Side-chain swaps in a minibinder for L-fuculose phosphate aldolase

The target is L-fuculose phosphate aldolase from Gammaproteobacteria.

Target sequence: MERTRLSREIIETCLEMTRLGLNQGTAGNVSTRFENGMLITPSGIPYERMTENMIVFIDGNGKHEEGKLPSSEWRFHMAAYQSRPDANAVVHNHAVHLHGSFHS

Starting binder: QMSWREYMRSGRWRRPLLRRMEEIDEEAAREAEENGEEVEVEYLIFIFPGGRVEVVPMEEFLKEQ

Predicted starting complex, target first:
Amino acid sequence: MERTRLSREIIETCLEMTRLGLNQGTAGNVSTRFENGMLITPSGIPYERMTENMIVFIDGNGKHEEGKLPSSEWRFHMAAYQSRPDANAVVHNHAVHLHGSFHS
Amino acid sequence: QMSWREYMRSGRWRRPLLRRMEEIDEEAAREAEENGEEVEVEYLIFIFPGGRVEVVPMEEFLKEQ
């Protein structure tokens, strides 16, 4: 129940990022603190197809659930939580802005 | 006083997060236009109890590690 609710909020956040044009494809990844670890977006799943059960749990030792692939960048999220122990969620985003692409 | 779990479930944390992301996006786009070249941004945003956000460029974060 708690996991499902947090997973839903992760997905909703990803959908809104896409709606607002704030990431480029599947470049962004989002996590929330959960139990002794975190819940994080999976690898290679378009946000519109993402369901709550696809969100991946990684424990405090970096062990993830078998049969699920977390974001390839999950280690940045673990380091983030270690550096900011009171953070409840982390967003990692990567975007490229090109002057010429609009005008060429 | 709202607990962090209630705050996360309410969706209230998304608004300040997304506003800050929009600001970063607009600044990067303006910089790319002004300089006539590619601008790449990569960052972490931390969300804390009560809705405070902190933005750390990835390059800066990696130096902290």
């Amino acid at each position: 129940m708690e996991r499902t609710r947090l997973s839903r909020e992760i997905i909703e956040t990803c959908l809104e990022m896409t709606r607002l044009g704030l990431n480029q494809g599947t470049a962004g990844n989002v996590s929330t603190r959960f139990e002794n670890g975190m819940l994080i977006t999976p690898s290679g799943i378009p946000y519109e197809r993402m369901t709550e059960n696809m969100i991946v749990f990684i424990d405090g030792n970096g062990k993830h659930e078998e049969g699920k692939l977390p974001s390839s960048e999950w280690r940045f999220h673990m380091a983030a939580y270690q550096s900011r122990p009171d953070a409840n969620a982390v967003v990692h985003n990567h975007a490229v802005h090109l002057h010429g692409s609009f005008h060429s | 006083q709202m607990s962090w779990r209630e705050y996360m479930r309410s969706g209230r944390w998304r608004r300040p997060l997304l506003r800050r992301m929009e600001e970063i996006d607009e600044e990067a786009a303006r910089e790319a236009e002004e300089n006539g070249e590619e601008v790449e941004v990569e960052y972490l945003i931390f969300i804390f109890p009560g809705g405070r956000v902190e933005v750390v460029p990835m390059e800066e974060f990696l130096k902290e590690q």

All structures and outcomes here are model predictions, and none has been checked by experiment.

1. The first mutant combined Leu18→Phe and Glu22→Met in binder helix 2, Glu40→Asp in strand 1 and Glu64→Ile in helix 3. On the target, Leu18 had touched Glu16, Met17 and Leu20, Glu22 had touched Leu22, Glu40 had hydrogen-bonded to His94, and Glu64 had paired with Arg84. Predicted binding was essentially unchanged, so the starting design remained the running best. Phe18, Met22 and Asp40 preserved those contacts, and Phe18 also reached target Thr13. The lost salt bridge was apparently dispensable or offset.

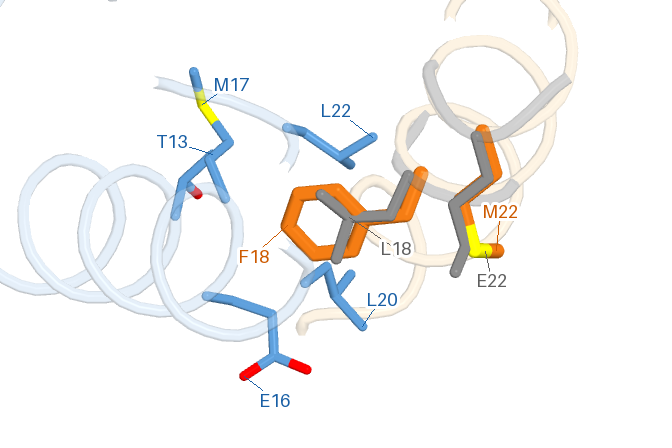
Leu18→Phe and Glu22→Met near target Met17, Leu20 and Leu22, with old side chains gray, new ones orange and target residues blue. Here and below, any dashes link polar atoms that lie close in one sampled model; some don't hold up in repeat predictions, and the text doesn't count them.

2. Next came Met8→Val in helix 1, with Glu42→Ser, Ile45→Tyr and Phe48→Leu in strand 1. Met8 had only grazed the target, while Glu42 had hydrogen-bonded to its His92, Ile45 had paired with its Val91 backbone, and Phe48 had lain against its Arg84, Asp86 and Ala87. Predicted affinity held steady, and the swaps were dropped. Both hydrogen-bonding interactions survived. Val8's new packing on target Leu6 and Glu9 may have balanced losses such as Leu48's contact with Arg84.

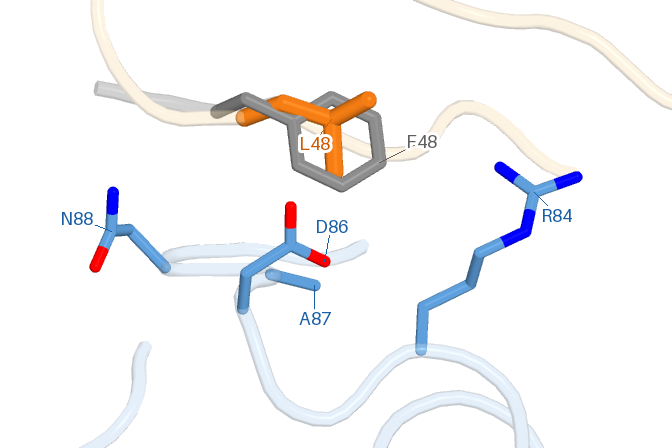
Phe48→Leu beside target Arg84, Asp86 and Ala87.

3. Glu37→Trp changed a binder loop residue that had hardly met the target, and Tyr43→Arg changed a strand 1 residue that had packed against and hydrogen-bonded to target Asn93. The modelled interface deteriorated sharply. Trp37 stayed peripheral, while Arg43 kept the hydrogen bonds but lost the packing. Neighbouring binder residues also lost packing on target His92, His94 and Ala95, suggesting that the flat ring had helped seat the strand.

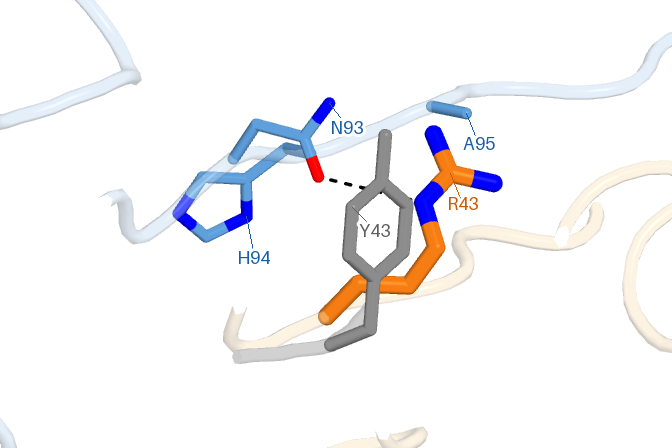
Tyr43→Arg beside target Asn93, His94 and Ala95.

4. This mutant paired Glu22→Lys with Phe61→Tyr. Binder Glu22 had rested on target Leu22, and Phe61, in helix 3, on target Ala79 and Ala80. There was no real change in predicted binding, and neither swap was kept. Lys22 still touched the leucine, so chain length probably mattered more than charge. Tyr61 hydrogen-bonded to the backbone of target Phe76 and Ala80, perhaps only repaying the cost of taking its hydroxyl out of water.

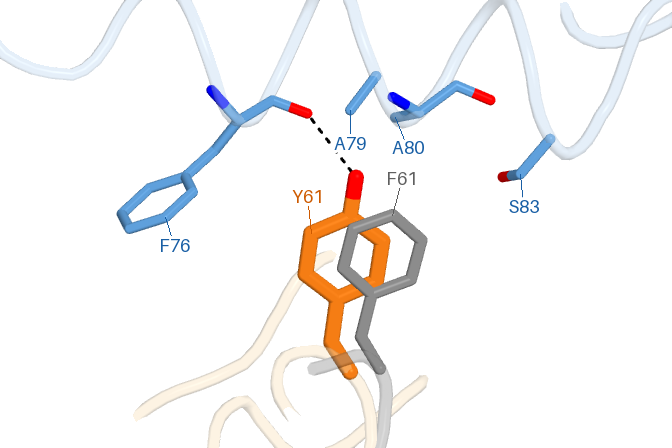
Phe61→Tyr near target Phe76, Ala79 and Ala80.

5. Ala29→Pro in helix 2 came with Glu42→Tyr, Glu54→Ser in strand 2 and Met58→Leu in helix 3. On the target side, Ala29 had brushed His97, Glu42 had bonded to His92, Glu54 had formed a salt bridge with Arg84, and Met58 had touched Phe76 and His92. Predicted binding was much weaker. Tyr42 and Leu58 both lost His92, and the salt bridge disappeared. Pro29 touched His97, but binder Asp25 and Ala32 let go of it, possibly because proline distorted their helix.

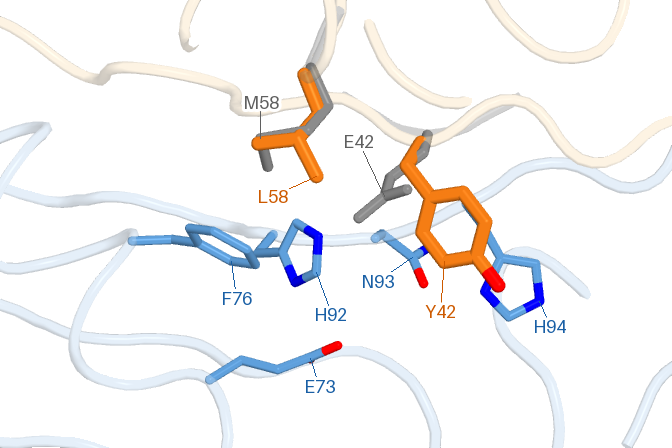
Glu42→Tyr and Met58→Leu around target Phe76, His92 and His94.

6. Trp13→Tyr, Met21→Phe and Glu33→Tyr, all in helix 2, were combined with Tyr43→His. Trp13 had covered target Glu9 and Thr13, Met21 had touched Met17, Leu22 and Asn93, Glu33 had touched His99, and Tyr43 had engaged Asn93. The set was predicted to impair binding. The binder shifted, Tyr13 made no steady contact, and Phe21 retained only target Leu22. Since Tyr33 and His43 kept their partners, poorer hydrophobic packing at positions 13 and 21 was the likelier cause.

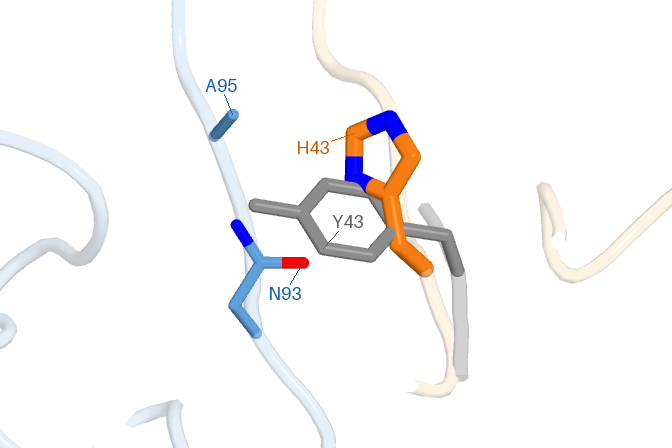
Tyr43→His beside target Asn93 and Ala95.

7. Trp4→His in helix 1 and Ala28→Asn in helix 2 replaced residues that had leaned on target Asn88 and His97, respectively. The modelled interface neither improved nor deteriorated, leaving the running best in place. Both contacts persisted, and His4 added a hydrogen bond to Asn88. The large tryptophan ring therefore seemed unnecessary beside this polar residue.

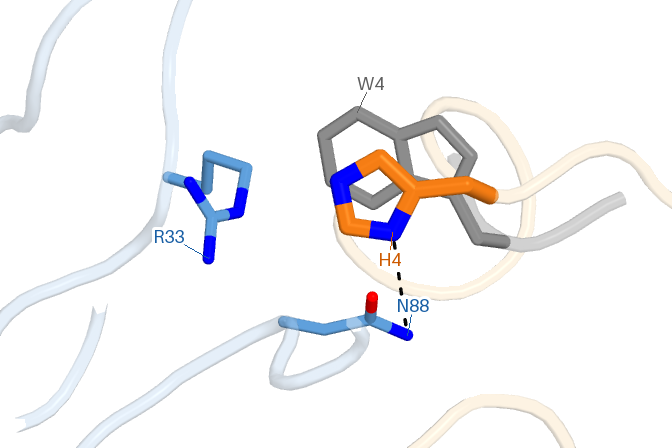
Trp4→His near target Arg33 and Asn88.

8. The swaps here were Met21→Tyr, Glu22→Gln and Ala32→Gly in helix 2, plus Val41→Arg in strand 1. Met21 had nestled among target Met17, Leu22 and Asn93, while Glu22, Ala32 and Val41 had touched target Leu22, His97 and Ala95, respectively. Predicted affinity decreased steeply. Tyr21 hydrogen-bonded to Asn93 but, like Phe21, lost Met17, hinting that a rigid ring fitted worse than flexible methionine. Gln22 and Gly32 made no steady contact, and Arg41 packed on His97 instead of Ala95, so the blame could be shared.

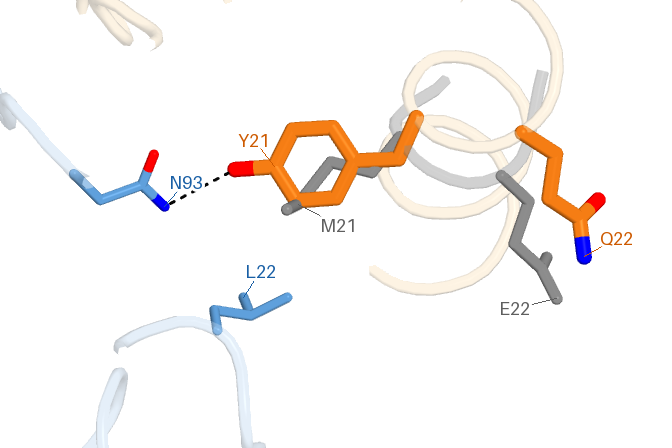
Met21→Tyr and Glu22→Gln near target Leu22 and Asn93, with the old binder laid onto the new pose.

9. Ala32→Ile was tried with Phe46→Leu. Binder Ala32 had sat against target His97, and Phe46, in strand 1, had spanned target Ala80, Arg84 and Ala87. The modelled interface deteriorated. Leu46 fell short of Ala80, Ile32 lost His97, and binder Asp25 stopped packing on target Leu22 and His97. Shorter reach at one site or added bulk at the other could have been responsible.

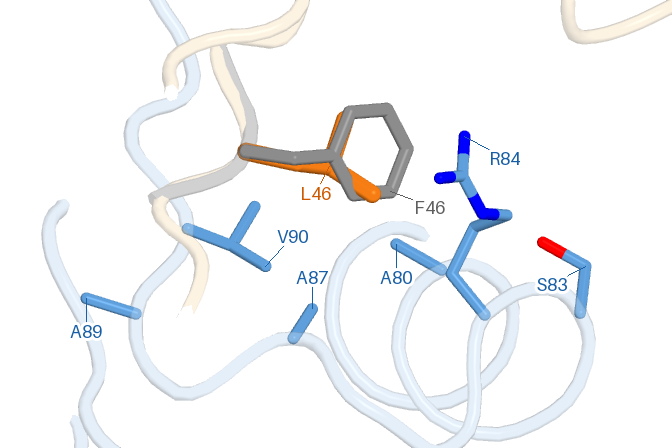
Phe46→Leu among target Ala80, Arg84 and Ala87.

10. Another mutant joined Ala29→Val, at a position just skimming target His97, to Phe46→Asp, at the site facing target Ala80, Arg84 and Ala87. Binding was predicted to be weaker. Val29 packed on His97 while binder Asp25 lost its packing there. Asp46 formed a salt bridge with Arg84 but left both alanines, and the charge pair probably could not replace that nonpolar cover.

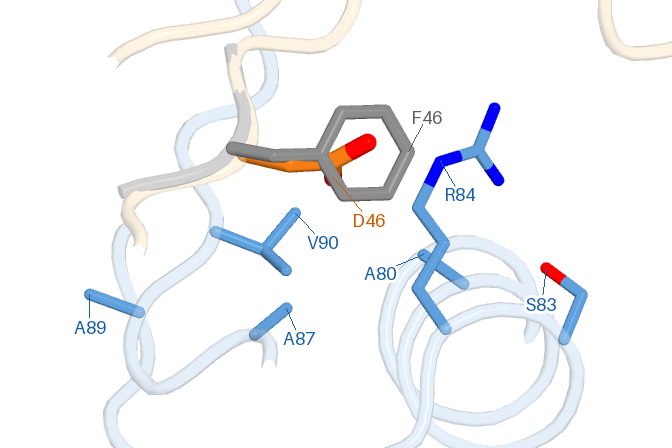
Phe46→Asp facing target Ala80, Arg84 and Ala87.

11. Arg14→Glu and Ala28→Gln in helix 2 accompanied Glu37→Lys and, in strand 1, Leu44→Ala. Arg14 had formed a salt bridge with target Glu9 and touched Glu12 and Thr13. Ala28 and Leu44 had packed on target His97 and His92, and Glu37 had been peripheral. These swaps were predicted to impair binding severely. The binder moved, Glu14 and Gln28 had no steady partners, and Ala44 traded His92 for Phe76. Placing a negative charge opposite the target's glutamates was a plausible cause, though it was not tested alone.

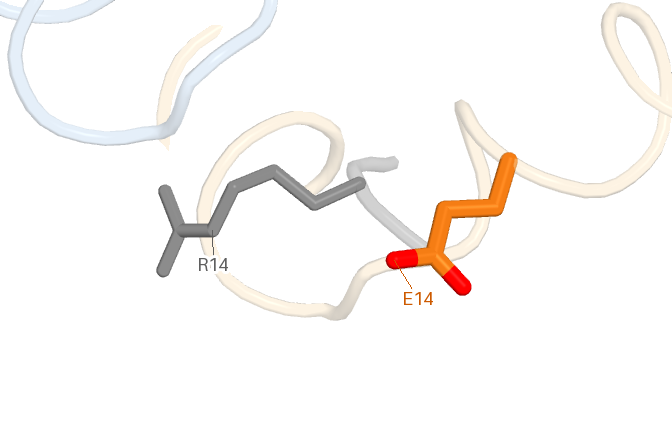
Arg14→Glu, with the old binder laid onto the new pose and no target residue close enough to draw.

12. Glu38→Tyr altered a loop residue lying on target Val96 and Leu98, while Tyr43→Phe removed the hydroxyl from the binder's partner for target Asn93. Predicted affinity decreased. Tyr38 kept both contacts, and Phe43 packed on Asn93 and Ala95 without the side-chain hydrogen bond. Binder Glu40 and Val41 also lost packing. The missing bond was probably not the whole explanation, since it had also vanished in mutant 2 without a net penalty.

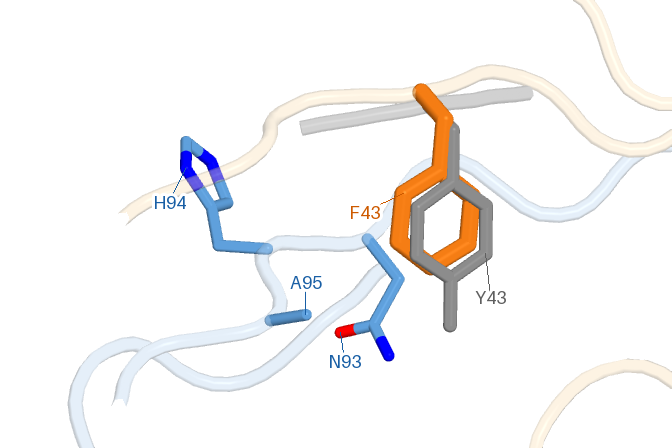
Tyr43→Phe beside target Asn93, His94 and Ala95.

13. Leu18→Asn and Glu22→Gln were combined with Glu40→Ile and Ile47→Met in strand 1. On the target, Leu18 had covered Glu16, Met17 and Leu20, Glu22 had touched Leu22, Glu40 had bonded to His94, and Ile47 had paired with the Asn88 and Ala89 backbone. The result was far weaker predicted binding. Met47 preserved the pairing, but Asn18 abandoned its patch, Gln22 lost contact and Ile40 lost His94. Asparagine was probably too small and polar for a site that had accepted leucine and phenylalanine.

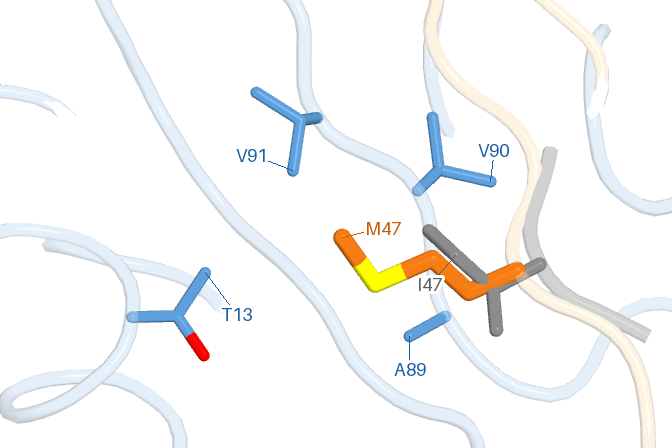
Ile47→Met near target Thr13, Ala89 and Val91.

14. This mutant carried Arg9→Glu in helix 1, Glu38→Asp, Glu40→Asp and Val55→His in strand 2. Binder Arg9 had paired with target Glu2 while lying close to the target's positively charged Arg5. Glu38 had touched target Val96 and Leu98, Glu40 had bonded to His94, and Val55 had made no steady contact. The modelled interface improved, and this became the running best. Binder Glu9 packed on target Glu2, Arg5 and Leu6, although it now had a like-charged neighbour in Glu2. Asp38 gained a hydrogen bond to the target's His99 backbone, Asp40 kept His94, and His55 remained uninvolved. The new bond or the closer helix 1 packing may have helped, but neither was isolated.

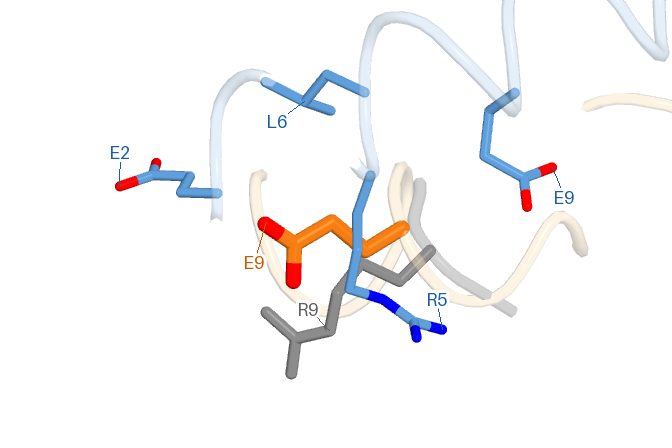
Arg9→Glu near target Glu2, Arg5 and Leu6.

15. On that background, Val41→Ile and Phe46→Met replaced strand 1 residues that had packed on target Ala95 and on target Ala80, Arg84 and Ala87, respectively. Predicted binding stayed level, and the swaps were not adopted. Ile41 kept its backbone pairing but lost the packing. Met46 gave up Ala87 yet still reached Ala80, unlike leucine or aspartate, which suggested that a long nonpolar side chain could stand in for the ring.

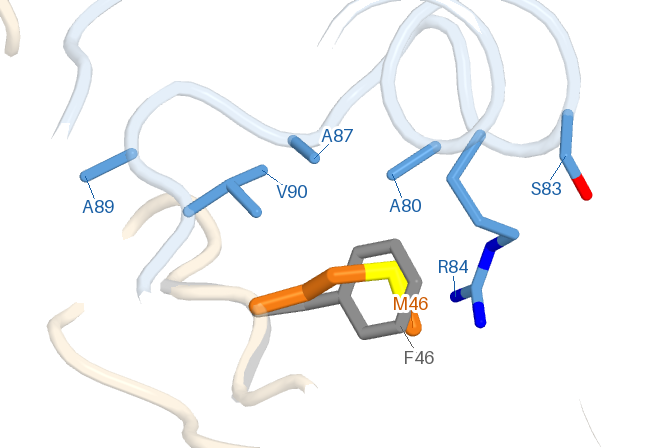
Phe46→Met among target Ala80, Arg84 and Ala87.

16. Trp4→Asp and Ile47→Leu were also made on mutant 14. There, Trp4 had touched target Arg33 and Asn88, and Ile47 had packed on Ala89 and paired with the Asn88 and Ala89 backbone. Predicted affinity increased, making this the running best. Asp4 scarcely reached Asn88, and Leu47 repeated isoleucine's contacts. Binder Met8 gained target Thr32, while Trp13 and Arg14 lost contacts with target Thr13. These changes did not clearly explain the gain.

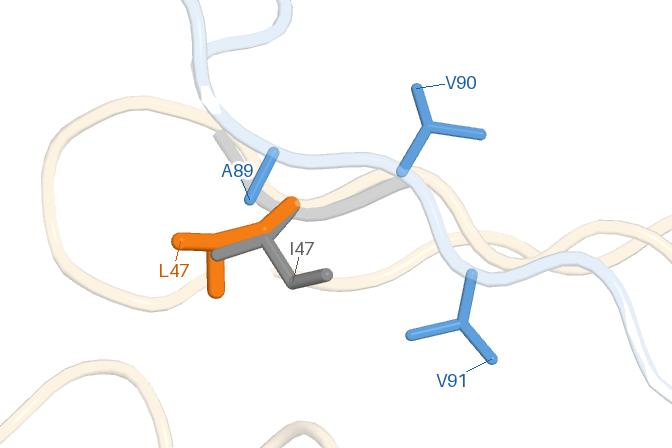
Ile47→Leu beside target Ala89, Val90 and Val91.

Mutant 16 was the best overall, with a confidently modelled interface and stronger predicted binding than the start. It carried Trp4→Asp, Arg9→Glu, Glu38→Asp, Glu40→Asp, Ile47→Leu and Val55→His.

Final binder: QMSDREYMESGRWRRPLLRRMEEIDEEAAREAEENGEDVDVEYLIFLFPGGRVEHVPMEEFLKEQ

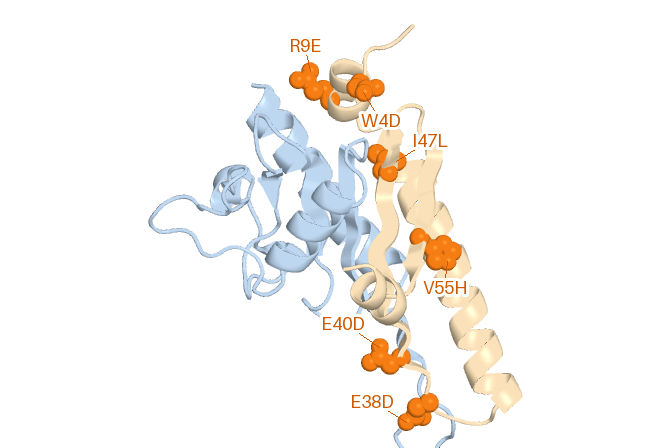
The final complex, with the target pale blue, the binder pale orange and side chains that differ from the start as orange spheres.

For this target, the predictions favor a binder strand, residues 39 to 47, paired backbone to backbone with target Asn88 through His97. Along it, they favor aspartate or glutamate at 40 for target His94, a hydrogen-bonding partner at 42 for His92, tyrosine at 43 for Asn93, and phenylalanine or methionine at 46 to reach Ala80. Aspartate at 38 and leucine at 47 belonged to the improved designs, although each arrived with other swaps.

In binder helix 2, the predictions favor tryptophan at 13, arginine at 14 facing the target's glutamates, a large hydrophobic residue at 18, and methionine at 21 against target Met17 and Leu22. Asp25 should stay within reach of target His97, while Met58, Phe61 and Leu62 cover the target helix around Phe76 and Ala80. The changes to avoid, all seen only in combination, are a negative charge at 14, small polar residues at 18 or 46, rings at 21, proline or glycine in helix 2, and replacement of Tyr43.